# A minibinder for UPF0102 protein B5M48_01340

The surface that the binder covers on UPF0102 protein B5M48_01340 consists of one face of a helix, a neighbouring strand and the loops around them, with leucines and phenylalanines lying among lysines. The binder, 87 residues long, meets it mainly through helices 1 and 3. All structures and effects on binding here are a model's predictions, plausible but never measured.

Target: MGFKRGEMLSKIEFGKLGEELAVAFLKREGCRIIEQNYKCLFGEIDIIARFKKTLIFAEVKTRHPSHLGLPQEAVDKRKQEQIAKTALHYLATHQLLKKPARFDVLSILVNPDGSKEVEWLKDAFPLPERYSY

Starting binder: QPPPDTYLNRNRPALIQSVAEDMLRRLEKMKERARRGERREIEEKIEELRRLLAGRRDGDGRFSYETIEEVARFIAQLAKAVEEMQQ

Computed backbone of the complex, before any changes:
């Protein structure tokens, strides 16, 4: 579905555009999309995909350029934990706990001229073993 | 033997502990609102989860990978049951 000149996107339409762009991007990069909008008791994950042998749990961040020049933020620690708990639930439920897996961010910038830039931040937040050593 | 890049290798026991504590908090709240019959069942799940968390640890206080898998599977079963009860 295309947008006409001068049409403003609702917050919902903006989010759907970002997810659609992220899915299309991942497919072009050789990923198989396994599931979108996975939800469980602990939270939700925007995209679950496979790239070669690795499961990818991806968060999509769609944004406009900041008018103050502020950098686009990474996923904060609380959100990272929510995503990790949800991923654990998915893996345990599907008996995939022993599979290689990582957490990625798809950052989608929608410029004022309508152009779109997709950045694939691979392994964007390795969830911590809090214990050093 | 889990390979180096597995989810478990990247998301060691601290994540499992955090998820288990989250589940325990949820179960305690459900117990407070539950009818008598359901309350006992919830109490049994709380005790089982606590027992699993008190399970075998290495010298540094970390769970074995076998224990991590067991806890993760139990938590997944509990989460499914909790979601069904909240429908």
């Amino acid at each position: 579905m295309g947008f006409k000149r001068g049409e403003m996107l609702s917050k919902i339409e903006f989010g759907k555009l970002g997810e659609e762009l992220a899915v299309a991007f991942l497919k072009r990069e050789g990923c198989r999309i396994i599931e979108q909008n996975y939800k469980c008791l602990f939270g939700e994950i925007d995209i679950i995909a496979r790239f070669k042998k690795t499961l990818i749990f991806a968060e999509v961040k769609t944004r406009h350029p900041s008018h103050l020049g502020l950098p686009q933020e990474a996923v904060d620690k609380r959100k990272q934990e929510q995503i990790a708990k949800t991923a654990l639930h998915y893996l345990a439920t599907h008996q995939l706990l022993k599979k290689p897996a990582r957490f990625d961010v798809l950052s989608i910038l929608v410029n004022p001229d309508g152009s779109k830039e997709v950045e694939w931040l691979k392994d964007a937040f390795p969830l911590p073993e809090r214990y050093s050593y | 033997q889990p390979p180096p890049d597995t989810y478990l290798n990247r998301n060691r026991p601290a994540l499992i502990q955090s998820v288990a504590e989250d589940m325990l908090r949820r179960l305690e709240k459900m117990k407070e609102r539950a009818r008598r019959g359901e309350r006992r069942e919830i109490e049994e799940k709380i005790e089982e989860l606590r027992r699993l968390l008190a399970g075998r640890r290495d010298g540094d206080g970390r769970f074995s990978y076998e224990t991590i898998e067991e806890v993760a599977r139990f938590i997944a079963q509990l989460a499914k049951a909790v979601e069904e009860m909240q429908q």

Each variant is made from the best design so far and compared with it.

## Early helix 1 and the approach to helix 3

Problem: Binder Asn11, in helix 1, rests against target Leu127. What does N11H do?

Solution: No real change in binding is predicted, and Asn11 stays. His11 finds no lasting partner, while binder Pro4 picks up target Pro100. The new contact may offset the lost one.

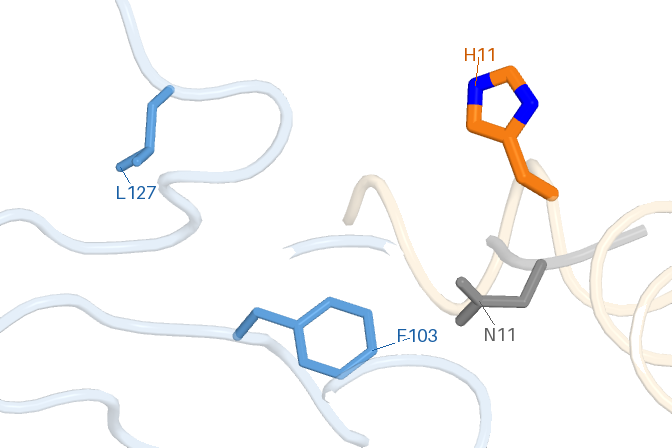
N11H near target Phe103 and Leu127, with the old side chain gray, the new one orange and target residues blue. Throughout, dashed lines are the polar contacts of just the one model drawn; the discussion ignores those that don't recur across predictions.

Problem: Binder Tyr65, in helix 3, has no persistent contact with the target. How does Y65E fare?

Solution: The complex is predicted to be about as stable as before, so tyrosine is kept. Binder Pro4 again meets target Pro100. Glutamate could in principle pair with nearby target Lys98, but it forms no lasting contact.

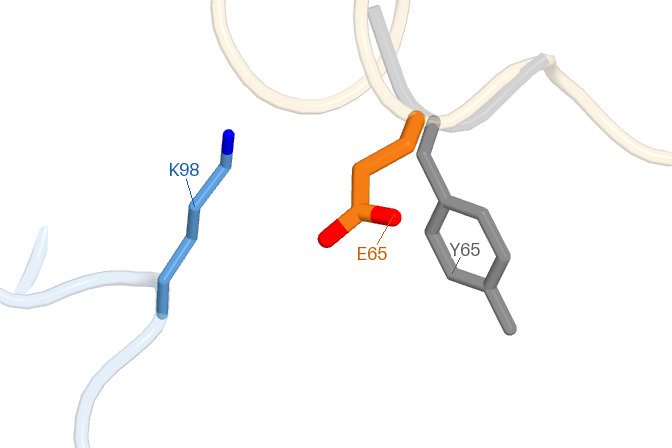
Y65E with target Lys98.

Problem: Binder Pro13 lies within helix 1 and does not engage the target. What follows from P13N?

Solution: This variant is expected to be a stronger binder and becomes the best design so far. Asn13 does not engage the target either, but binder Pro4 now lies against target Pro100, and binder Tyr7 against target Leu127. Proline lacks the backbone NH used in helical hydrogen bonds, so replacing it may let this end of the helix settle better.

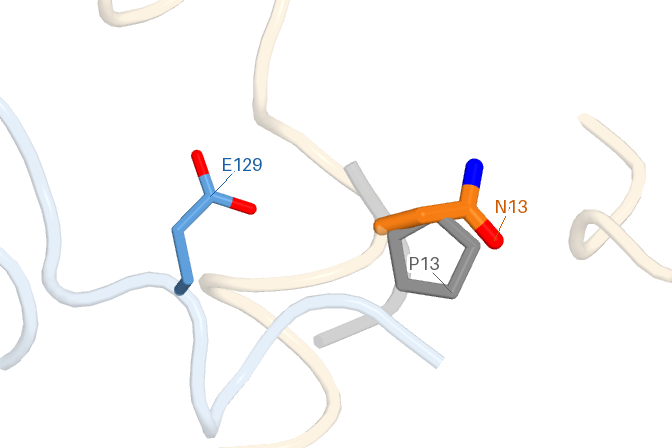
P13N with target Glu129.

Problem: Binder Gly61 sits in the loop before helix 3, clear of the target. What is the effect of G61K?

Solution: The substitution is predicted to destabilize the complex greatly and is dropped. Lys61 makes no stable target contact. Binder Met23 gains contact with target Leu41, but hydrogen bonds disappear between binder Tyr7's backbone and target Asp123, and between binder Tyr65 and the backbone of target Leu97 and Lys98. Glycine can adopt backbone angles that lysine disfavors, and this loop may need them.

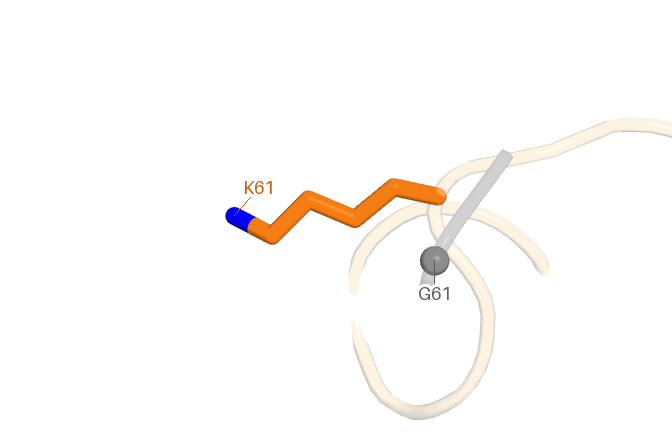
G61K, with no target residue near enough to draw.

Problem: Binder Arg12, in helix 1, only grazes target Leu97. What happens with R12I?

Solution: R12I is predicted to stabilize the complex, and it is carried forward with P13N. Ile12 just brushes target Leu88, but its neighbours rearrange. Binder Asn9 gains hydrogen bonds to the backbone of target Lys99 and Ala101, and binder Tyr7 leaves target Phe103 and Leu127 to lie against Asp123. Binder Tyr65 loses its bond to the target Leu97 backbone. Removing a long, positive side chain near target Lys98 may help this stretch of the binder fit against the target.

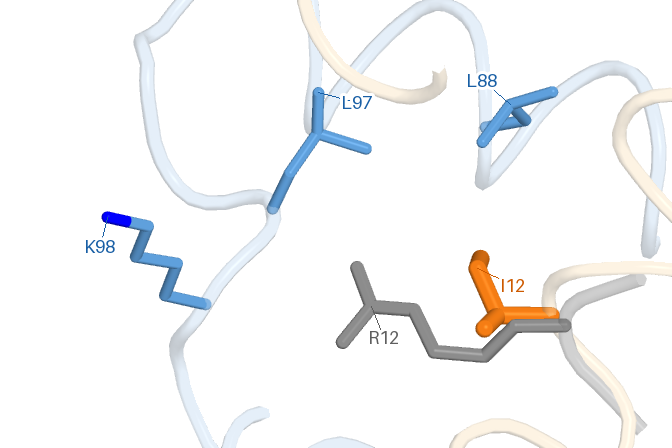
R12I with target Leu88, Leu97 and Lys98.

## The target's Leu41 loop

Problem: Binder Glu83, late in helix 3, touches target Cys40 and Leu41 and hydrogen-bonds to the Leu41 backbone. How does E83S compare?

Solution: Predicted binding hardly moves, and Glu83 remains. The short serine loses the hydrogen bond and only skims Leu41. These contacts at the rim apparently contribute little, perhaps because water serves an exposed polar group about equally well.

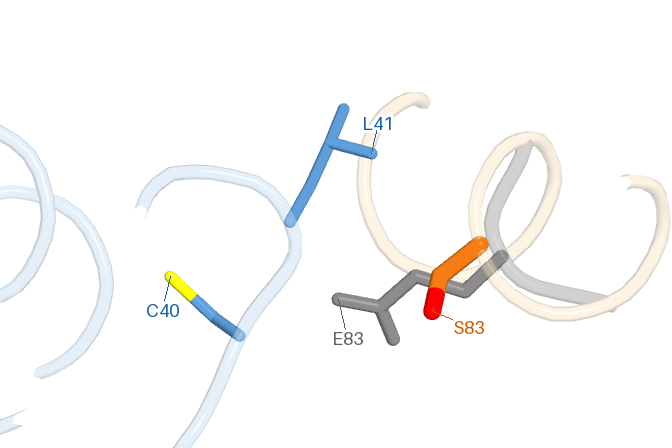
E83S with target Cys40 and Leu41.

Problem: Binder Val82, also in helix 3, leans on target Leu41. What does V82I change?

Solution: The variant is expected to bind about as well, and it is not adopted. Ile82 leans on the same leucine, while binder Asn9 loses its bond to the target Lys99 backbone. Either branched hydrophobic side chain seems adequate, and the extra carbon finds no new partner.

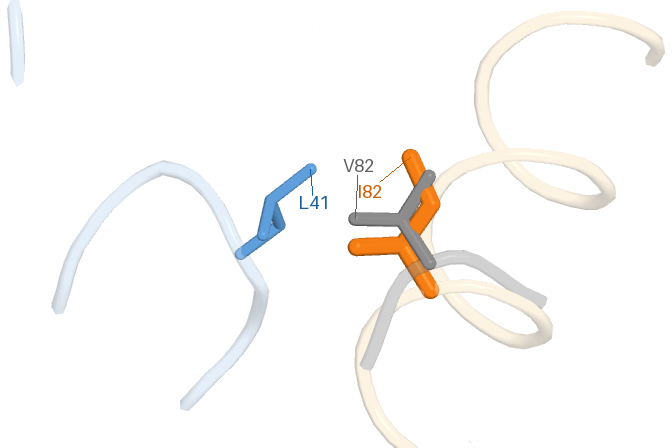
V82I with target Leu41.

## Along helix 1

Problem: Binder Tyr7 lies against target Asp123, Phe125 and Pro126, and its backbone hydrogen-bonds to Asp123. What comes of Y7W?

Solution: Predicted stability is essentially unchanged, so Tyr7 stays. Trp7 keeps the Asp123 bond and the contacts with Phe125 and Pro126, reaches target Ala84 and Phe103, and hydrogen-bonds to the Phe125 backbone. Binder Tyr65 also bonds to the target Lys98 backbone. However, binder Thr6, Leu8 and Asn9 lose contacts with target Ala101, Phe57 and Lys99, respectively. The larger ring seems to gain at its neighbours' expense.

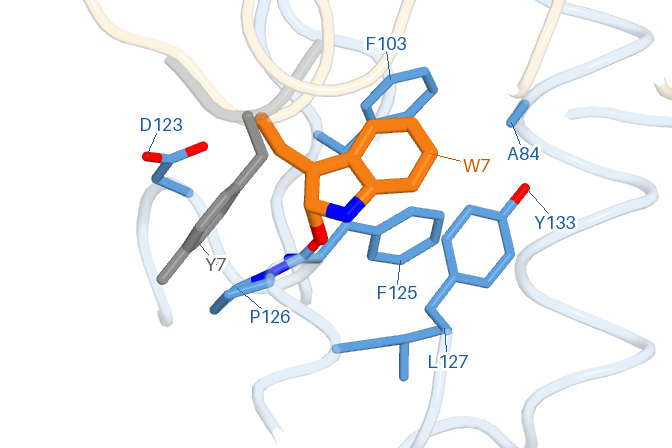
Y7W with target residues including Phe103, Asp123, Phe125 and Pro126.

Problem: Further along the helix, binder Arg26 lies across target Leu41. How does R26Q turn out?

Solution: A weaker binder is expected, and arginine is retained. Gln26 has no lasting target contact, and binder Thr6 and Tyr7 let go of target Ala101 and Asp123. New hydrogen bonds from binder Ser18 to target Lys85 and from binder Tyr65 to the target Leu97 backbone apparently do not compensate. Arginine's long aliphatic stem probably covers Leu41 in a way the shorter glutamine cannot.

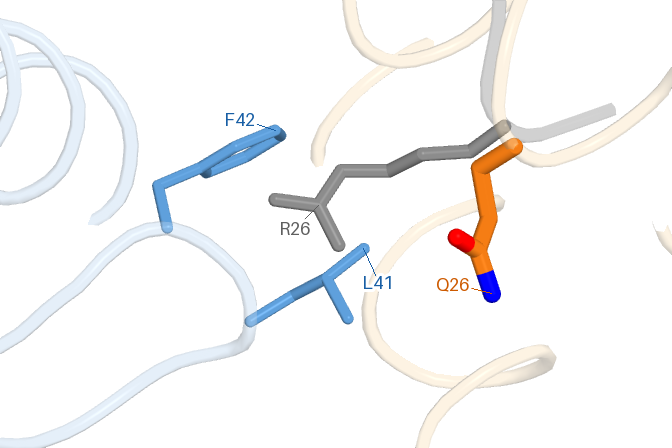
R26Q with target Leu41 and Phe42.

Problem: Binder Leu15 nestles against Ala84, Lys85 and Leu88 on the target helix. What does L15A do?

Solution: This variant is expected to be a much weaker binder and is set aside. Ala15 makes only a glancing contact with Leu88, and nothing is gained elsewhere. Leucine likely buries a central hydrophobic patch, including the stem of Lys85, that a methyl group leaves uncovered.

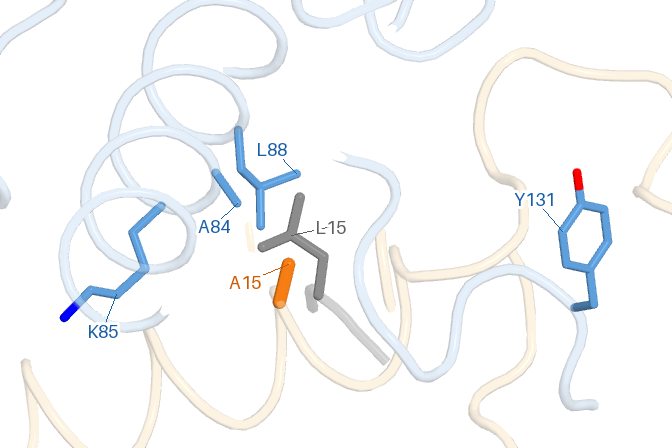
L15A with target Ala84, Lys85, Leu88 and Tyr131.

## The target's Leu97 loop and its surroundings

Problem: Binder Ala72, in helix 3, sits against target Leu97. What is the result of A72M?

Solution: The substitution is predicted to destabilize the complex, so alanine stays. Met72 reaches target Leu88 and Ala92, and binder Ile68 takes over Leu97. Meanwhile, binder Tyr7 loses its backbone bond to target Asp123, and binder Leu8 leaves target Phe57 and Ala101. The space may be too tight for a larger side chain, with the strain felt in helix 1.

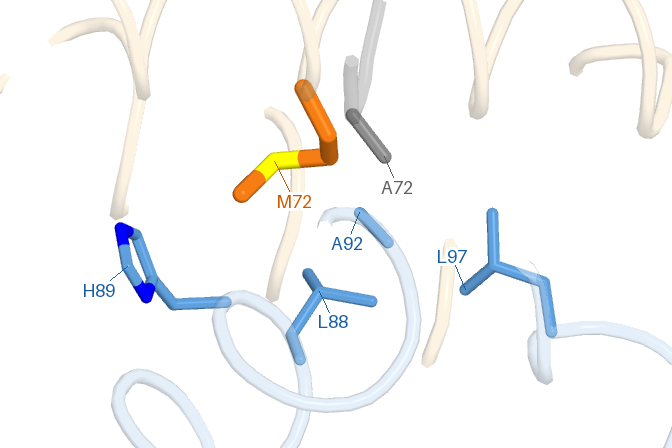
A72M with target Leu88, His89, Ala92 and Leu97.

Problem: Binder Leu8, early in helix 1, tucks against target Phe57, Ala101 and Phe103. How does L8Y fare?

Solution: The prediction is roughly a tie, and Leu8 is kept. Tyr8 gives up those partners and only brushes target Leu97. Binder Pro4 and Thr6 come away from target Pro100 and Ala101, while binder Leu15 gains target Tyr131. The contacts do not explain why so much loss costs so little.

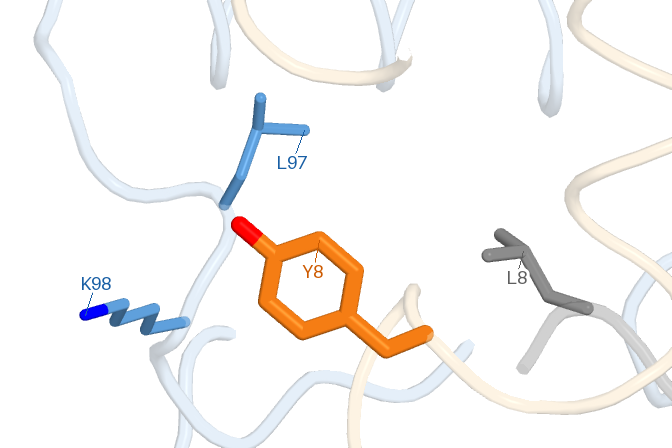
L8Y with target Leu97 and Lys98, the old binder laid onto the new pose.

Problem: Binder Ala76, in helix 3, lightly touches target His89, Ala92 and Thr93. What follows from A76S?

Solution: Ala76 stays, because the variant is expected to be a weaker binder. Ser76 hydrogen-bonds to His89 and Thr93, yet binder Tyr7, Leu8 and Asn9 lose contacts with target Asp123, Phe57 and Lys99, respectively. Burying a hydroxyl means stripping away its water, and the new bonds may not repay that cost or the disturbance to helix 1.

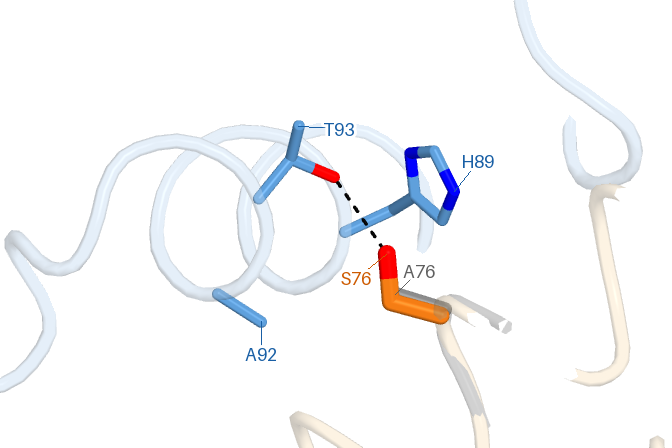
A76S with target His89, Ala92 and Thr93.

Problem: Binder Asn11 now both touches target Leu127 and hydrogen-bonds to its backbone. What happens with N11L?

Solution: A large loss of stability is predicted, and the substitution is not kept. Leu11 contacts target Ala84, Phe103, Leu127 and Pro128, but its side chain cannot hydrogen-bond. Binder Arg10 also meets Leu127. Binder Pro4 slides from target Pro100 to Lys98, and binder Thr6 from target Ala101 to Pro100, losing its bond to the Ala101 backbone. Histidine was tolerated in an earlier design, so this position may prefer a polar residue, with leucine drawing the binder's N-terminal stretch out of place.

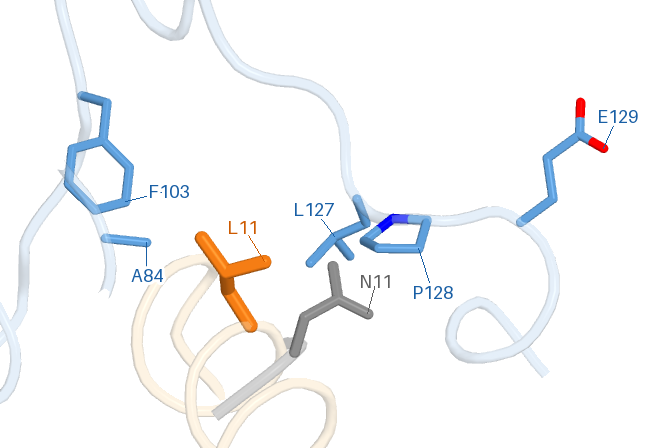
N11L with target Ala84, Phe103, Leu127, Pro128 and Glu129.

Problem: Binder Ala72 still rests on target Leu97. What does A72V do?

Solution: This variant is expected to be a far weaker binder and is discarded. Like methionine, Val72 meets target Leu88 and Ala92 and leaves Leu97 to binder Ile68, but here the binder shifts on the target. Binder Tyr7 trades target Asp123 for Phe103, and binder Leu8 loses target Phe57. Both results suggest crowding. Valine may fare worse because it branches next to the backbone and cannot bend away as methionine can.

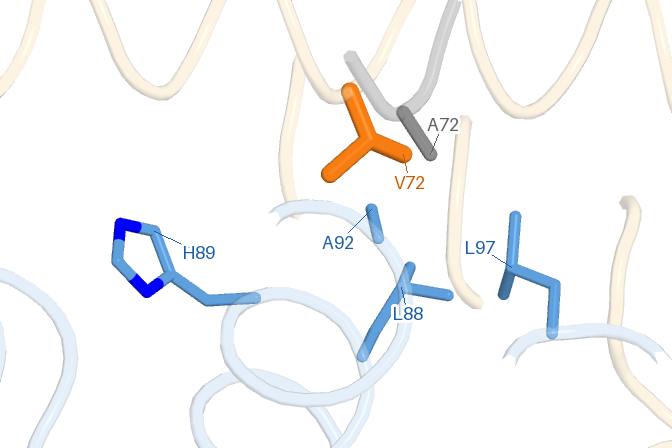
A72V with target Leu88, His89, Ala92 and Leu97.

Problem: Binder Tyr65 now lies against target Lys98. How does Y65D compare?

Solution: Predicted binding is much the same, and tyrosine remains. Asp65 only grazes Lys98 and forms no salt bridge. Together with Y65E, this suggests that the position matters little and that a negative charge adds nothing here.

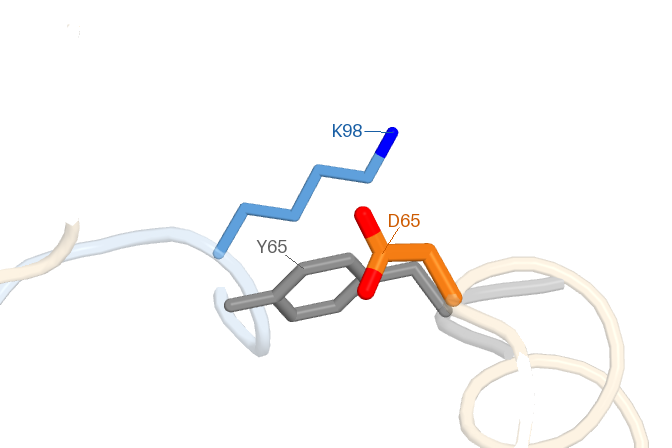
Y65D with target Lys98.

## The complete interface

The best design overall carries R12I+P13N. It is expected to be a much stronger binder than the starting design, and its interface is predicted with confidence.

Final binder: QPPPDTYLNRNINALIQSVAEDMLRRLEKMKERARRGERREIEEKIEELRRLLAGRRDGDGRFSYETIEEVARFIAQLAKAVEEMQQ

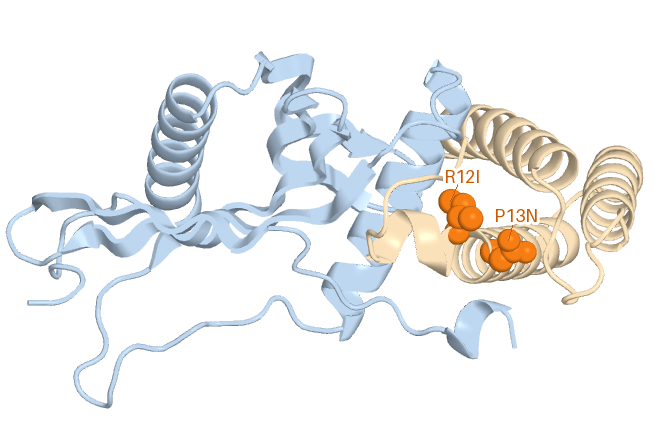
The final complex, with the target pale blue, the binder pale orange and the side chains that differ from the start as orange spheres.

## What this target wants from a binder

The predictions favor hydrophobic cover for target Ala84, Leu88 and the stem of Lys85, above all from a leucine at binder position 15. Binder Ile16 and Val19 extend that cover, and binder Asp22 forms a salt bridge with target Lys85, though none of these is varied here. Target Leu41 appears to need a long side chain such as arginine at binder position 26, while positions 82 and 83 are more forgiving.

Early in helix 1, the predictions favor an aromatic residue at binder position 7, a polar one at 11, isoleucine over arginine at 12 and asparagine over proline at 13. In this arrangement, binder Thr6, Asn9 and Asn11 hydrogen-bond to the target backbone. Glycine is favored at binder position 61, and alanine at 72 and 76.

The changes to avoid, on these predictions, are shortening binder side chains 15 or 26, adding bulk at 72, and placing a hydroxyl at 76, leucine at 11 or lysine at 61. Extra contacts at one position bring no predicted gain when the start of helix 1 loses its hold in exchange.